The binder covers a largely hydrophobic surface on a bacterial DUF2750 domain-containing protein, made up of several strands, the loops beside them and the start of the chain. It is a 94-residue minibinder that meets this surface mainly with its third strand and first helix. All effects on binding described here, like the structures behind them, are predicted by computer rather than measured.

Target sequence: MAEIYITEEQRAKCRKVADAFAELYELTDVMVADAGRFGFVRLQWFSEGEGFDSAMAFSDSAELFEELWRIWYEHEVLTPVLGTPLAELDYDEIFQTLSKDRQEDILKKKAYFAALCDGGDI

Starting binder sequence: GSSRLTIVVEVEGENEIRITIVREDDDGKRYRFELIIHGPDVEGLSPEDILELALEVLEVALERNPDNEGLIDMFEELEELFEQGDYDAFRFIR

Computed backbone of the complex, before any changes:
Amino acid sequence: MAEIYITEEQRAKCRKVADAFAELYELTDVMVADAGRFGFVRLQWFSEGEGFDSAMAFSDSAELFEELWRIWYEHEVLTPVLGTPLAELDYDEIFQTLSKDRQEDILKKKAYFAALCDGGDI
Amino acid sequence: GSSRLTIVVEVEGENEIRITIVREDDDGKRYRFELIIHGPDVEGLSPEDILELALEVLEVALERNPDNEGLIDMFEELEELFEQGDYDAFRFIR
């Protein structure tokens, strides 16, 4: 018998995270799917039609949530700074360059994503 | 032509395994797939478990890109290894 199993509880939680992500963030380079006993997998690729470059499997809903949030953050915050000197900064440093209103909007979006994932109980 | 398939498995601590699958055809074209598994007891995964997971992930990818020849070829080769219980392509690091 395989040693790694997602529990029924974690599978239900991961399903809610995946459904919330798919409804909130319509990114074409990310897909999230149920991979059976191994949990949930997110696939990511960099070119449409090339196949995919990587996958990451999760059996813990909090870890899946944070990974999907990280992908959203990269898309929404890092893409605008590509090709500028700001792209040399790490994620936290780039966040600090944003206006206070933008920072608050981002944090509100993360809280809303969490709320959709079972009333904030991830 | 003939191809070369390599499956590199690296244990990255208690809760993470990185699996890199590379298929190189006779023309030297490489198809690369990286799978990262997070969770408890990941170091207990067998080659059979890894092939099963890789095939499940590739099925999902093929639903998105059903005409991708590189994905199709990789799926078919991994499926054959899984059906035969052939683990000679595996390389375990640490």

Each mutant is made from the baseline, the best design so far, and compared with it. Changes are always in the binder, and the target's residues are marked as such.

## L35M and D41N

Q: What happens with L35M in strand 3 and D41N in the following loop?

A: The pair is predicted to be neutral. L35 rests against target A55, which methionine only grazes, and position 41 makes no lasting contact either way. L58 also loses target F52, at no evident cost. The starting design remains the baseline.

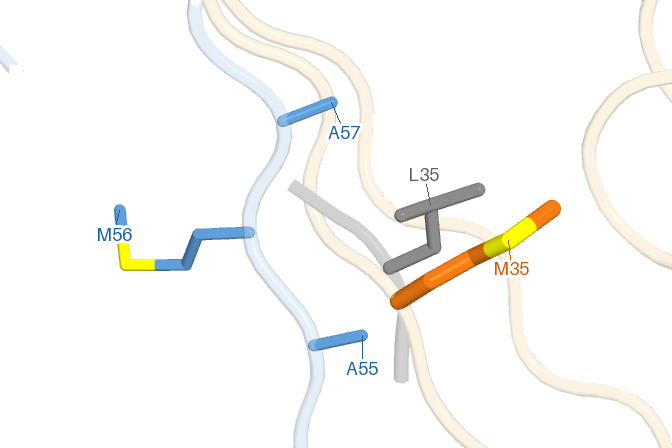
L35M near target A55, M56 and A57, with the old side chain gray, the new one orange and target residues blue. The close-ups each come from a single predicted structure, whose polar contacts are dashed; a bond that most other predictions lack is treated as absent in the text.

## D41I and V57L

Q: How does the binder fare with D41I in the loop and V57L in helix 1?

A: Both are predicted to be tolerated together, and the baseline stays. I41 only brushes target Y5. L57 keeps valine's contacts with target V41 and L43 but loses target F52, so this hydrophobic patch seems to accept a slightly larger side chain without rewarding it.

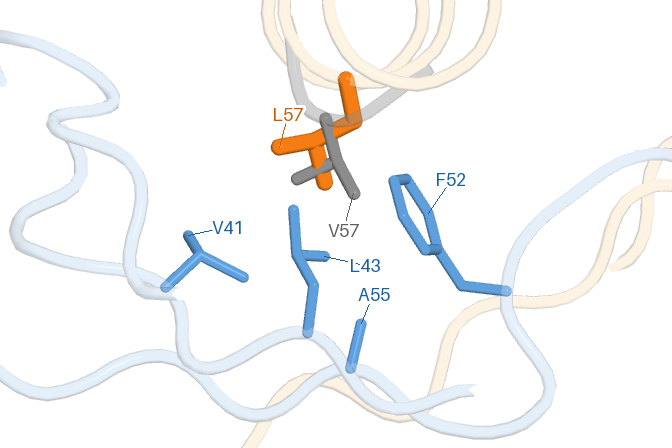
V57L with target V41, L43, F52 and A55.

## D41S and V57K

Q: What about D41S and V57K at the same positions?

A: The mutant is far less likely to bind, by the model, and is dropped. No reliable bound arrangement emerges, so its contacts are unknown. Lysine is the likelier cause, since it would put a charge where valine sits among target V41, L43 and F52.

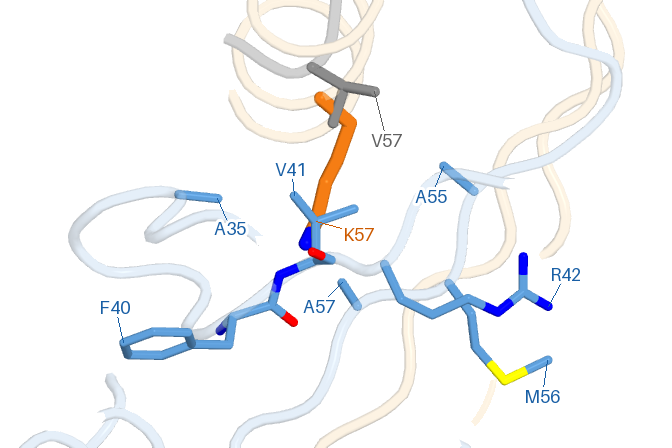
V57K laid onto the baseline's pose, near target A35, V41, A55 and A57.

## E34Y and L71Y

Q: What do two tyrosines do, E34Y in strand 3 and L71Y in helix 2?

A: The modelled interface is about as good as before, and neither is kept. Y34 retains the backbone hydrogen bond to target A55 but loses the one to target D53. Y71 lies against target G51 and F52, as leucine does, and adds a hydrogen bond to the latter's backbone. Gain and loss may cancel.

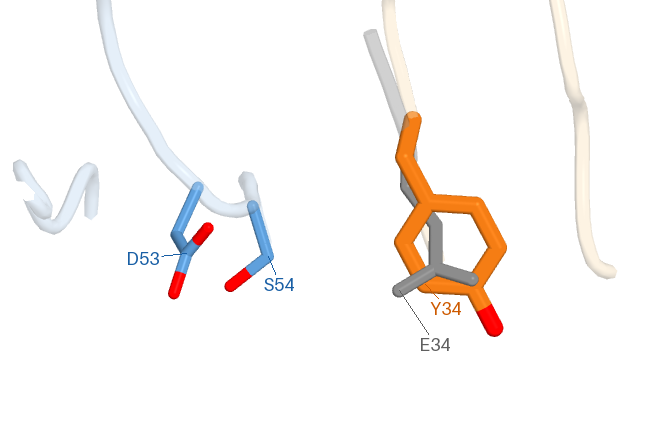
E34Y beside target D53 and S54.

## I36E and N65F

Q: What follows from I36E in strand 3 and N65F in the loop after helix 1?

A: The modelled interface improves, making this the new baseline. N65 hardly reaches the target, whereas F65 settles against target W45, G51 and F52. E36 keeps isoleucine's backbone bonds to target A55 and A57 and its contact with target M56. The new aromatic packing is a plausible source of the gain, despite V57 losing target L43 and F52, but neither change is tested alone.

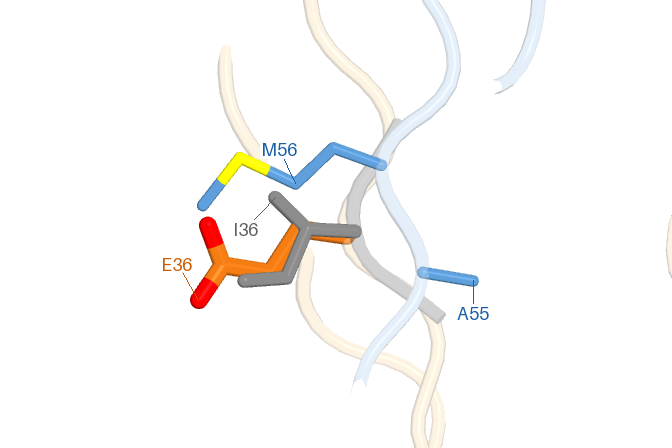
I36E beside target A55 and M56.

## F33V and L53F

Q: How do F33V in strand 3 and L53F in helix 1 play out?

A: Together they are predicted to be beneficial, and both join the baseline. V33 still touches target F52. F53 keeps leucine's contact with target F38 and also reaches target A57, perhaps filling that hydrophobic space better. Nearby, L35 shifts from target A55 to target F52, while E56 and V57 lose some packing.

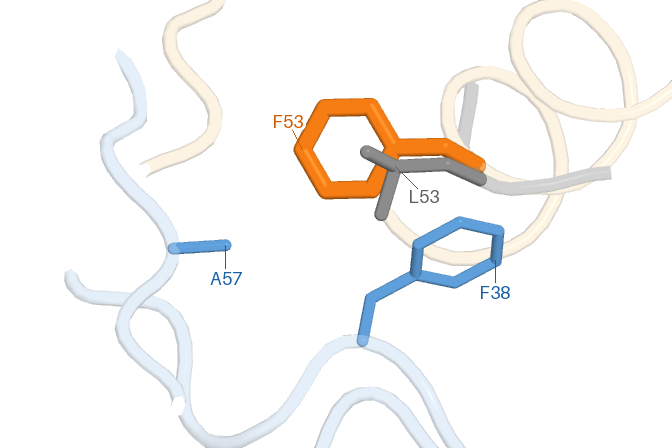
L53F with target F38 and A57.

## H38Q and F53E

Q: What is the effect of H38Q in strand 3 with F53E in helix 1?

A: The modelled interface deteriorates sharply, so the baseline stands. H38 bonds backbone to backbone with target A57 and lies against target F58, while Q38 makes only glancing contacts. E53 loses target A57 and puts a charge against target F38. Weaker strand pairing and a poorly placed carboxylate could both contribute.

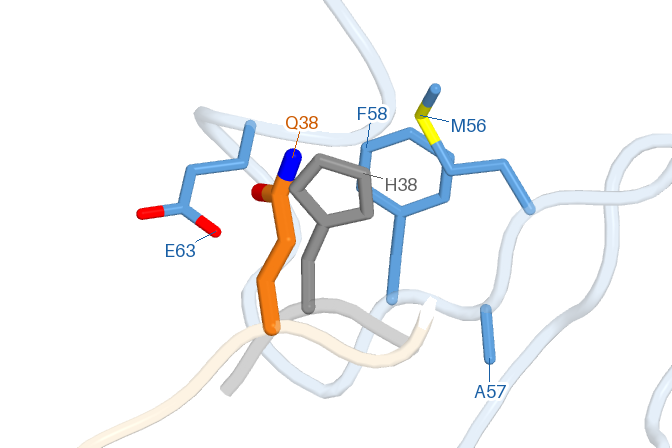
H38Q near target M56, A57, F58 and E63.

## I37F and R64E

Q: Where do I37F in strand 3 and R64E in helix 1 leave the design?

A: They are predicted to be deleterious and are not kept. F37 meets target Y5 and F38, where isoleucine makes little contact, and position 64 trades target W45 for target M31. Binder D41 also ends up near target E3. That repulsion, or added negative charge facing an acidic target, may outweigh the new packing.

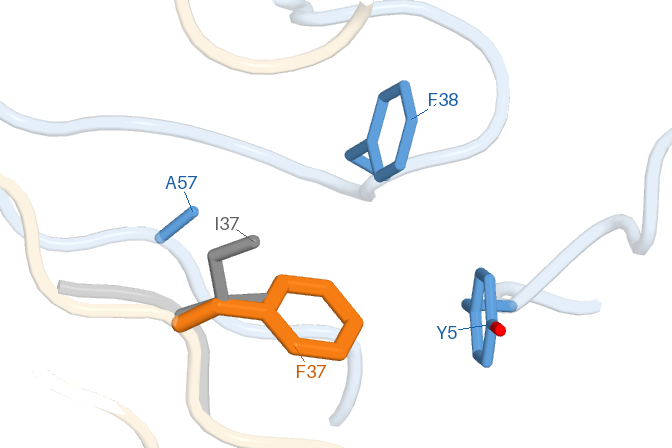
I37F with target Y5, F38 and A57.

## I37L and A61Y

Q: What comes of I37L in strand 3 and A61Y in helix 1?

A: This mutant is more likely to bind, by the model, and becomes the baseline. L37 nestles against target I4 and F38. Alanine at 61 reaches only target F52, but tyrosine also covers target L43 and G51 and hydrogen-bonds to the backbone of target E50 and G51. Both changes appear to fill unused space, although R64 loses target W45.

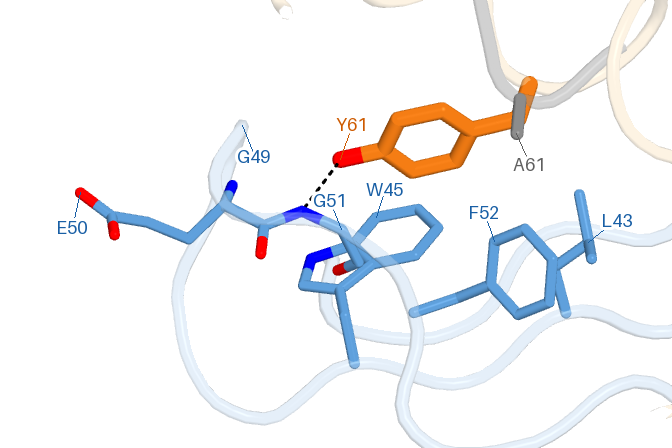
A61Y with target L43, W45, E50, G51 and F52.

## E52K and F65M

Q: How does the design respond to E52K in helix 1 and F65M in the loop beyond?

A: The pair is predicted to be highly damaging and is discarded. Binder E52 forms a salt bridge with target R37, which lysine turns into a meeting of positive charges. F65 now spans target W45, E48 and G49, but methionine keeps only the tryptophan, and N68 loses its hydrogen bond to target G49. Either change could explain the drop.

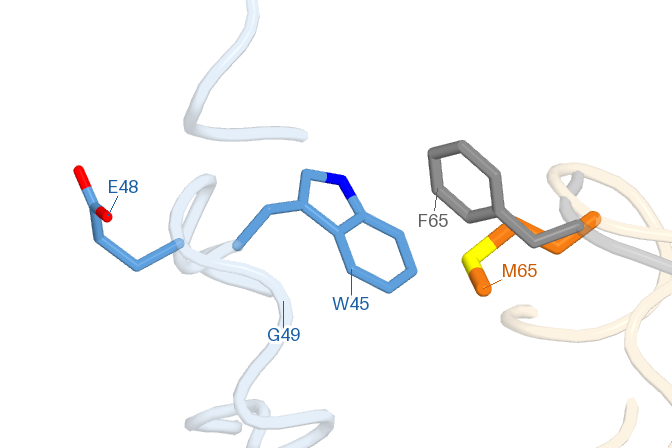
F65M near target W45, E48 and G49.

## L35F and E36I

Q: What if strand 3 takes L35F and the reversion E36I?

A: The modelled interface deteriorates, and the baseline is unchanged. F35 still meets target F52, and I36 keeps the same strand pairing and contact with target M56. V57 switches from target F52 to target L43. These similar contacts leave the decline unexplained.

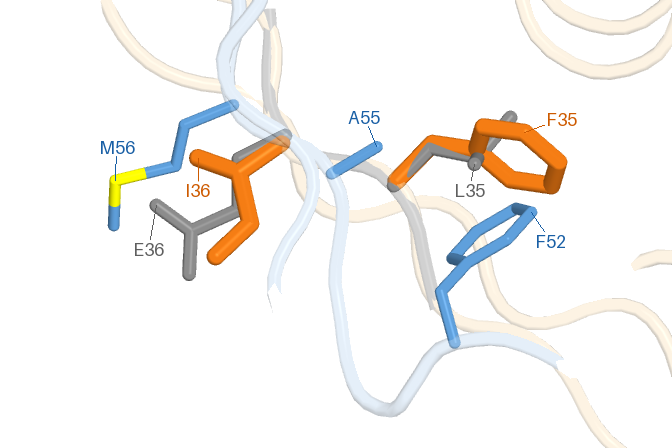
L35F and E36I with target F52, A55 and M56.

## L45I and F53K

Q: What results from L45I, just before helix 1, and F53K within it?

A: Binding becomes much less likely, by the model, and the mutant is set aside. It has no dependable placement on the target. L45 only skims target A2 and I4, so suspicion falls on lysine replacing the ring that sits against target F38 and A57.

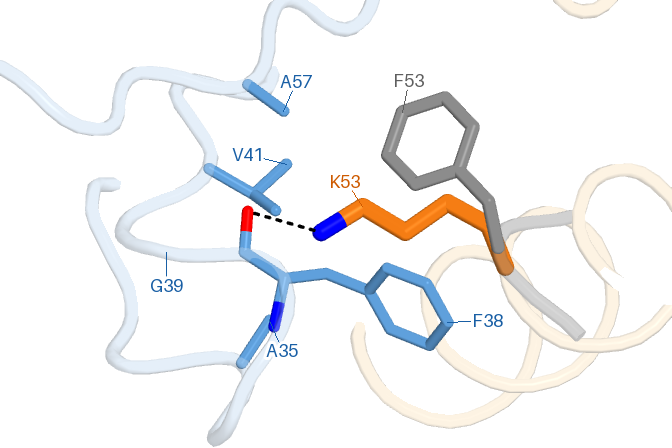
F53K near target A35, F38, V41 and A57.

## Y61F and N68F

Q: What do two phenylalanines bring, Y61F in helix 1 and N68F in the next loop?

A: They are predicted to be deleterious, so neither goes forward. F61 keeps tyrosine's packing but, lacking the hydroxyl, loses the hydrogen bonds to target E50 and G51. F68 lies along the same target loop and gives up asparagine's bond to target G49. This exposed backbone seems to favor polar partners over packing alone.

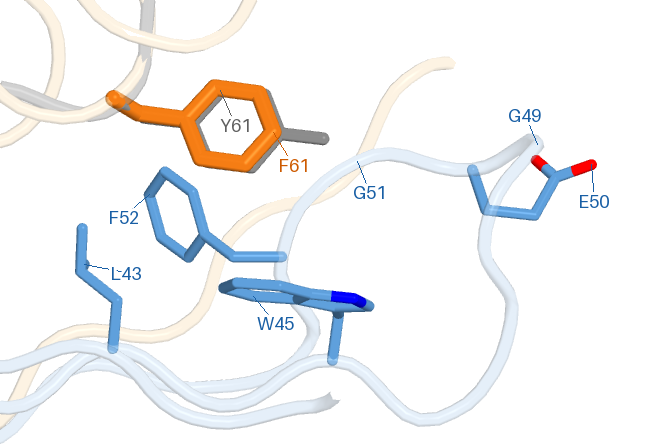
Y61F with target L43, W45, E50, G51 and F52.

## D41N and R64N

Q: How about two asparagines, D41N in the loop and R64N in helix 1?

A: The predicted effect is neutral, and the baseline stays. Position 41 barely reaches target A2 either way. N64 keeps the contact with target M31 but loses arginine's salt bridge to target E48, suggesting that this bridge contributes little.

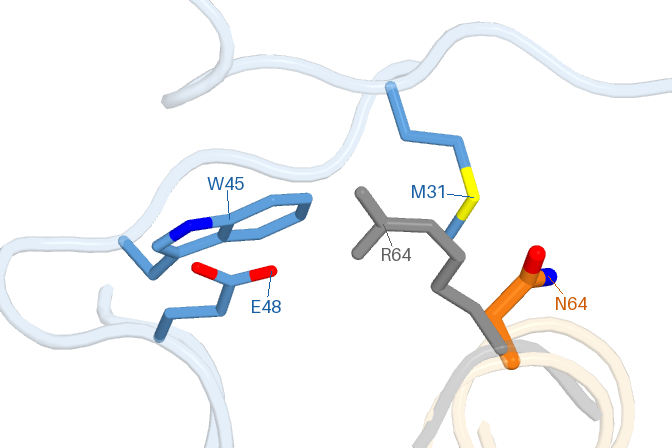
R64N near target M31, W45 and E48.

## L37Y and F53W

Q: What happens with L37Y in strand 3 and F53W in helix 1?

A: The modelled interface deteriorates greatly, and both are dropped. Y37 keeps leucine's contacts, reaches target A57 and hydrogen-bonds to the backbone of target I4. W53 still meets target F38 and A57, while E56 loses target A35. The contacts do not explain so large a decline, though two bigger rings may crowd the same spot.

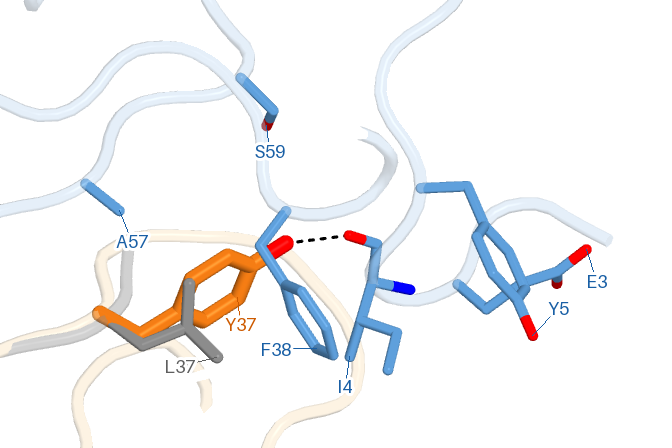
L37Y with target I4, Y5, F38 and A57.

## E36I and F65H

Q: How does E36I in strand 3 fare alongside F65H in the loop after helix 1?

A: The combination is predicted to be strongly deleterious and is not adopted. I36 preserves glutamate's contacts, but H65 has no steady hold on the target. Y61 and N68 also lose their hydrogen bonds to target G51 and G49, respectively. Phenylalanine may help keep this region seated, although E36I could share the blame.

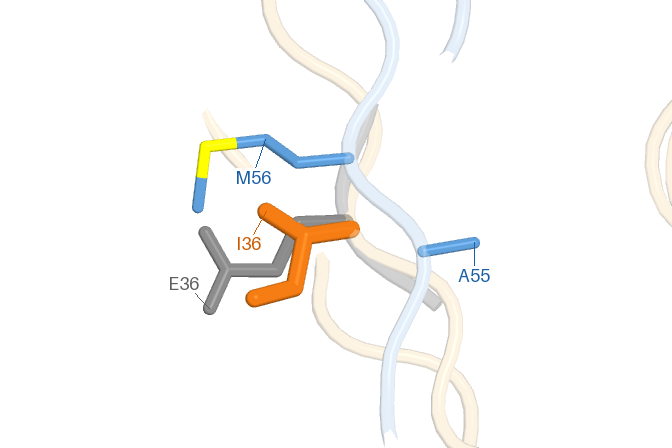
E36I beside target A55 and M56.

## E36A and D49E

Q: What is the outcome of E36A in strand 3 with D49E in helix 1?

A: The mutant is less likely to bind, by the model, so the baseline holds. A36 keeps the strand pairing and contact with target M56. E49 hydrogen-bonds to target Y5 but gives up aspartate's salt bridge to target R37, a plausible cost. It moves away from target E3, but the equally acidic binder D41 draws close instead.

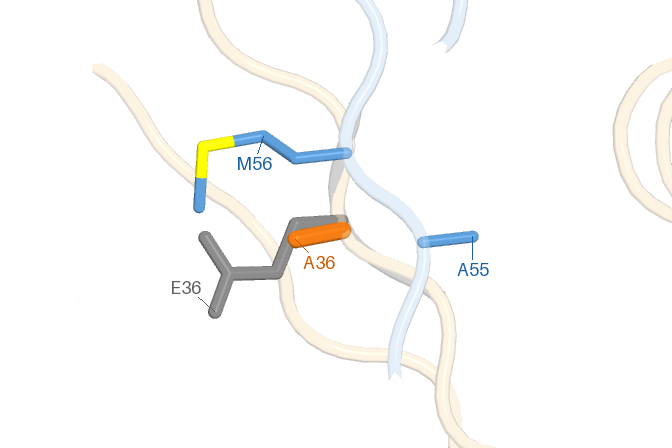
E36A beside target A55 and M56.

## G44K and F65K

Q: What do lysines do on either side of helix 1, as G44K and F65K?

A: They are predicted to be damaging and are not kept. Position 44 only grazes target A2 in both designs. K65 forms a salt bridge with target E48 but loses the ring's packing, and the bonds from Y61 to target G51 and N68 to target G49 disappear. The bridge seems not to make up for this.

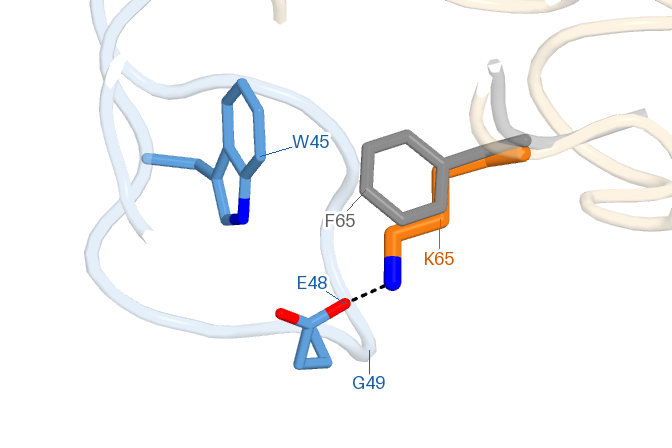
F65K near target W45, E48 and G49.

## The design and its target

The best design carries F33V, I36E, I37L, L53F, A61Y and N65F, and by the model it is far more likely to bind than the start, with a confidently predicted interface.

Final binder sequence: GSSRLTIVVEVEGENEIRITIVREDDDGKRYRVELELHGPDVEGLSPEDILEFALEVLEVYLERFPDNEGLIDMFEELEELFEQGDYDAFRFIR

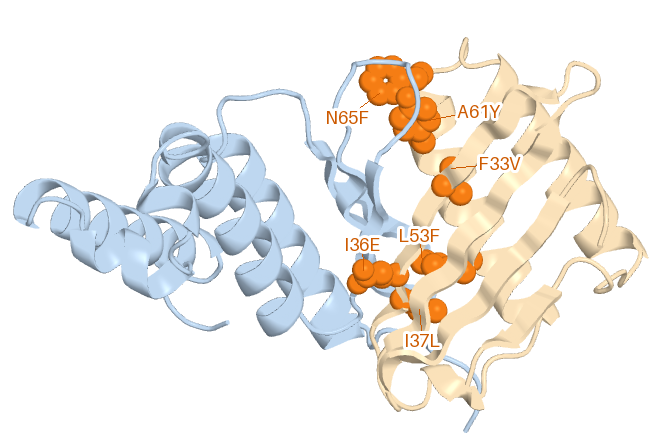
The final complex, with the target pale blue, the binder pale orange and side chains that differ from the start as orange spheres.

Because changes come in pairs, preferences at single positions are inferences. The predictions favor a binder whose positions 34, 36 and 38 pair backbone to backbone with target A55 and A57. Glutamate is favored at 36, though the contacts do not show why. They also favor well-fitted hydrophobic side chains: leucine at 37 and phenylalanine at 53 around target F38, valine at 33 and leucine at 35 against target F52, and valine or leucine at 57 by target V41.

Along the target loop from W45 to F52, the preferred set is tyrosine at 61 for both packing and hydrogen bonds, phenylalanine at 65 for packing, and asparagine at 68 for the backbone. Binder D49 and E52 suit target R37, while position 41 seems permissive. The predictions argue against charges at 53 or 57, a positive charge facing target R37, larger rings at 37 and 53 together, and giving up phenylalanine at 65.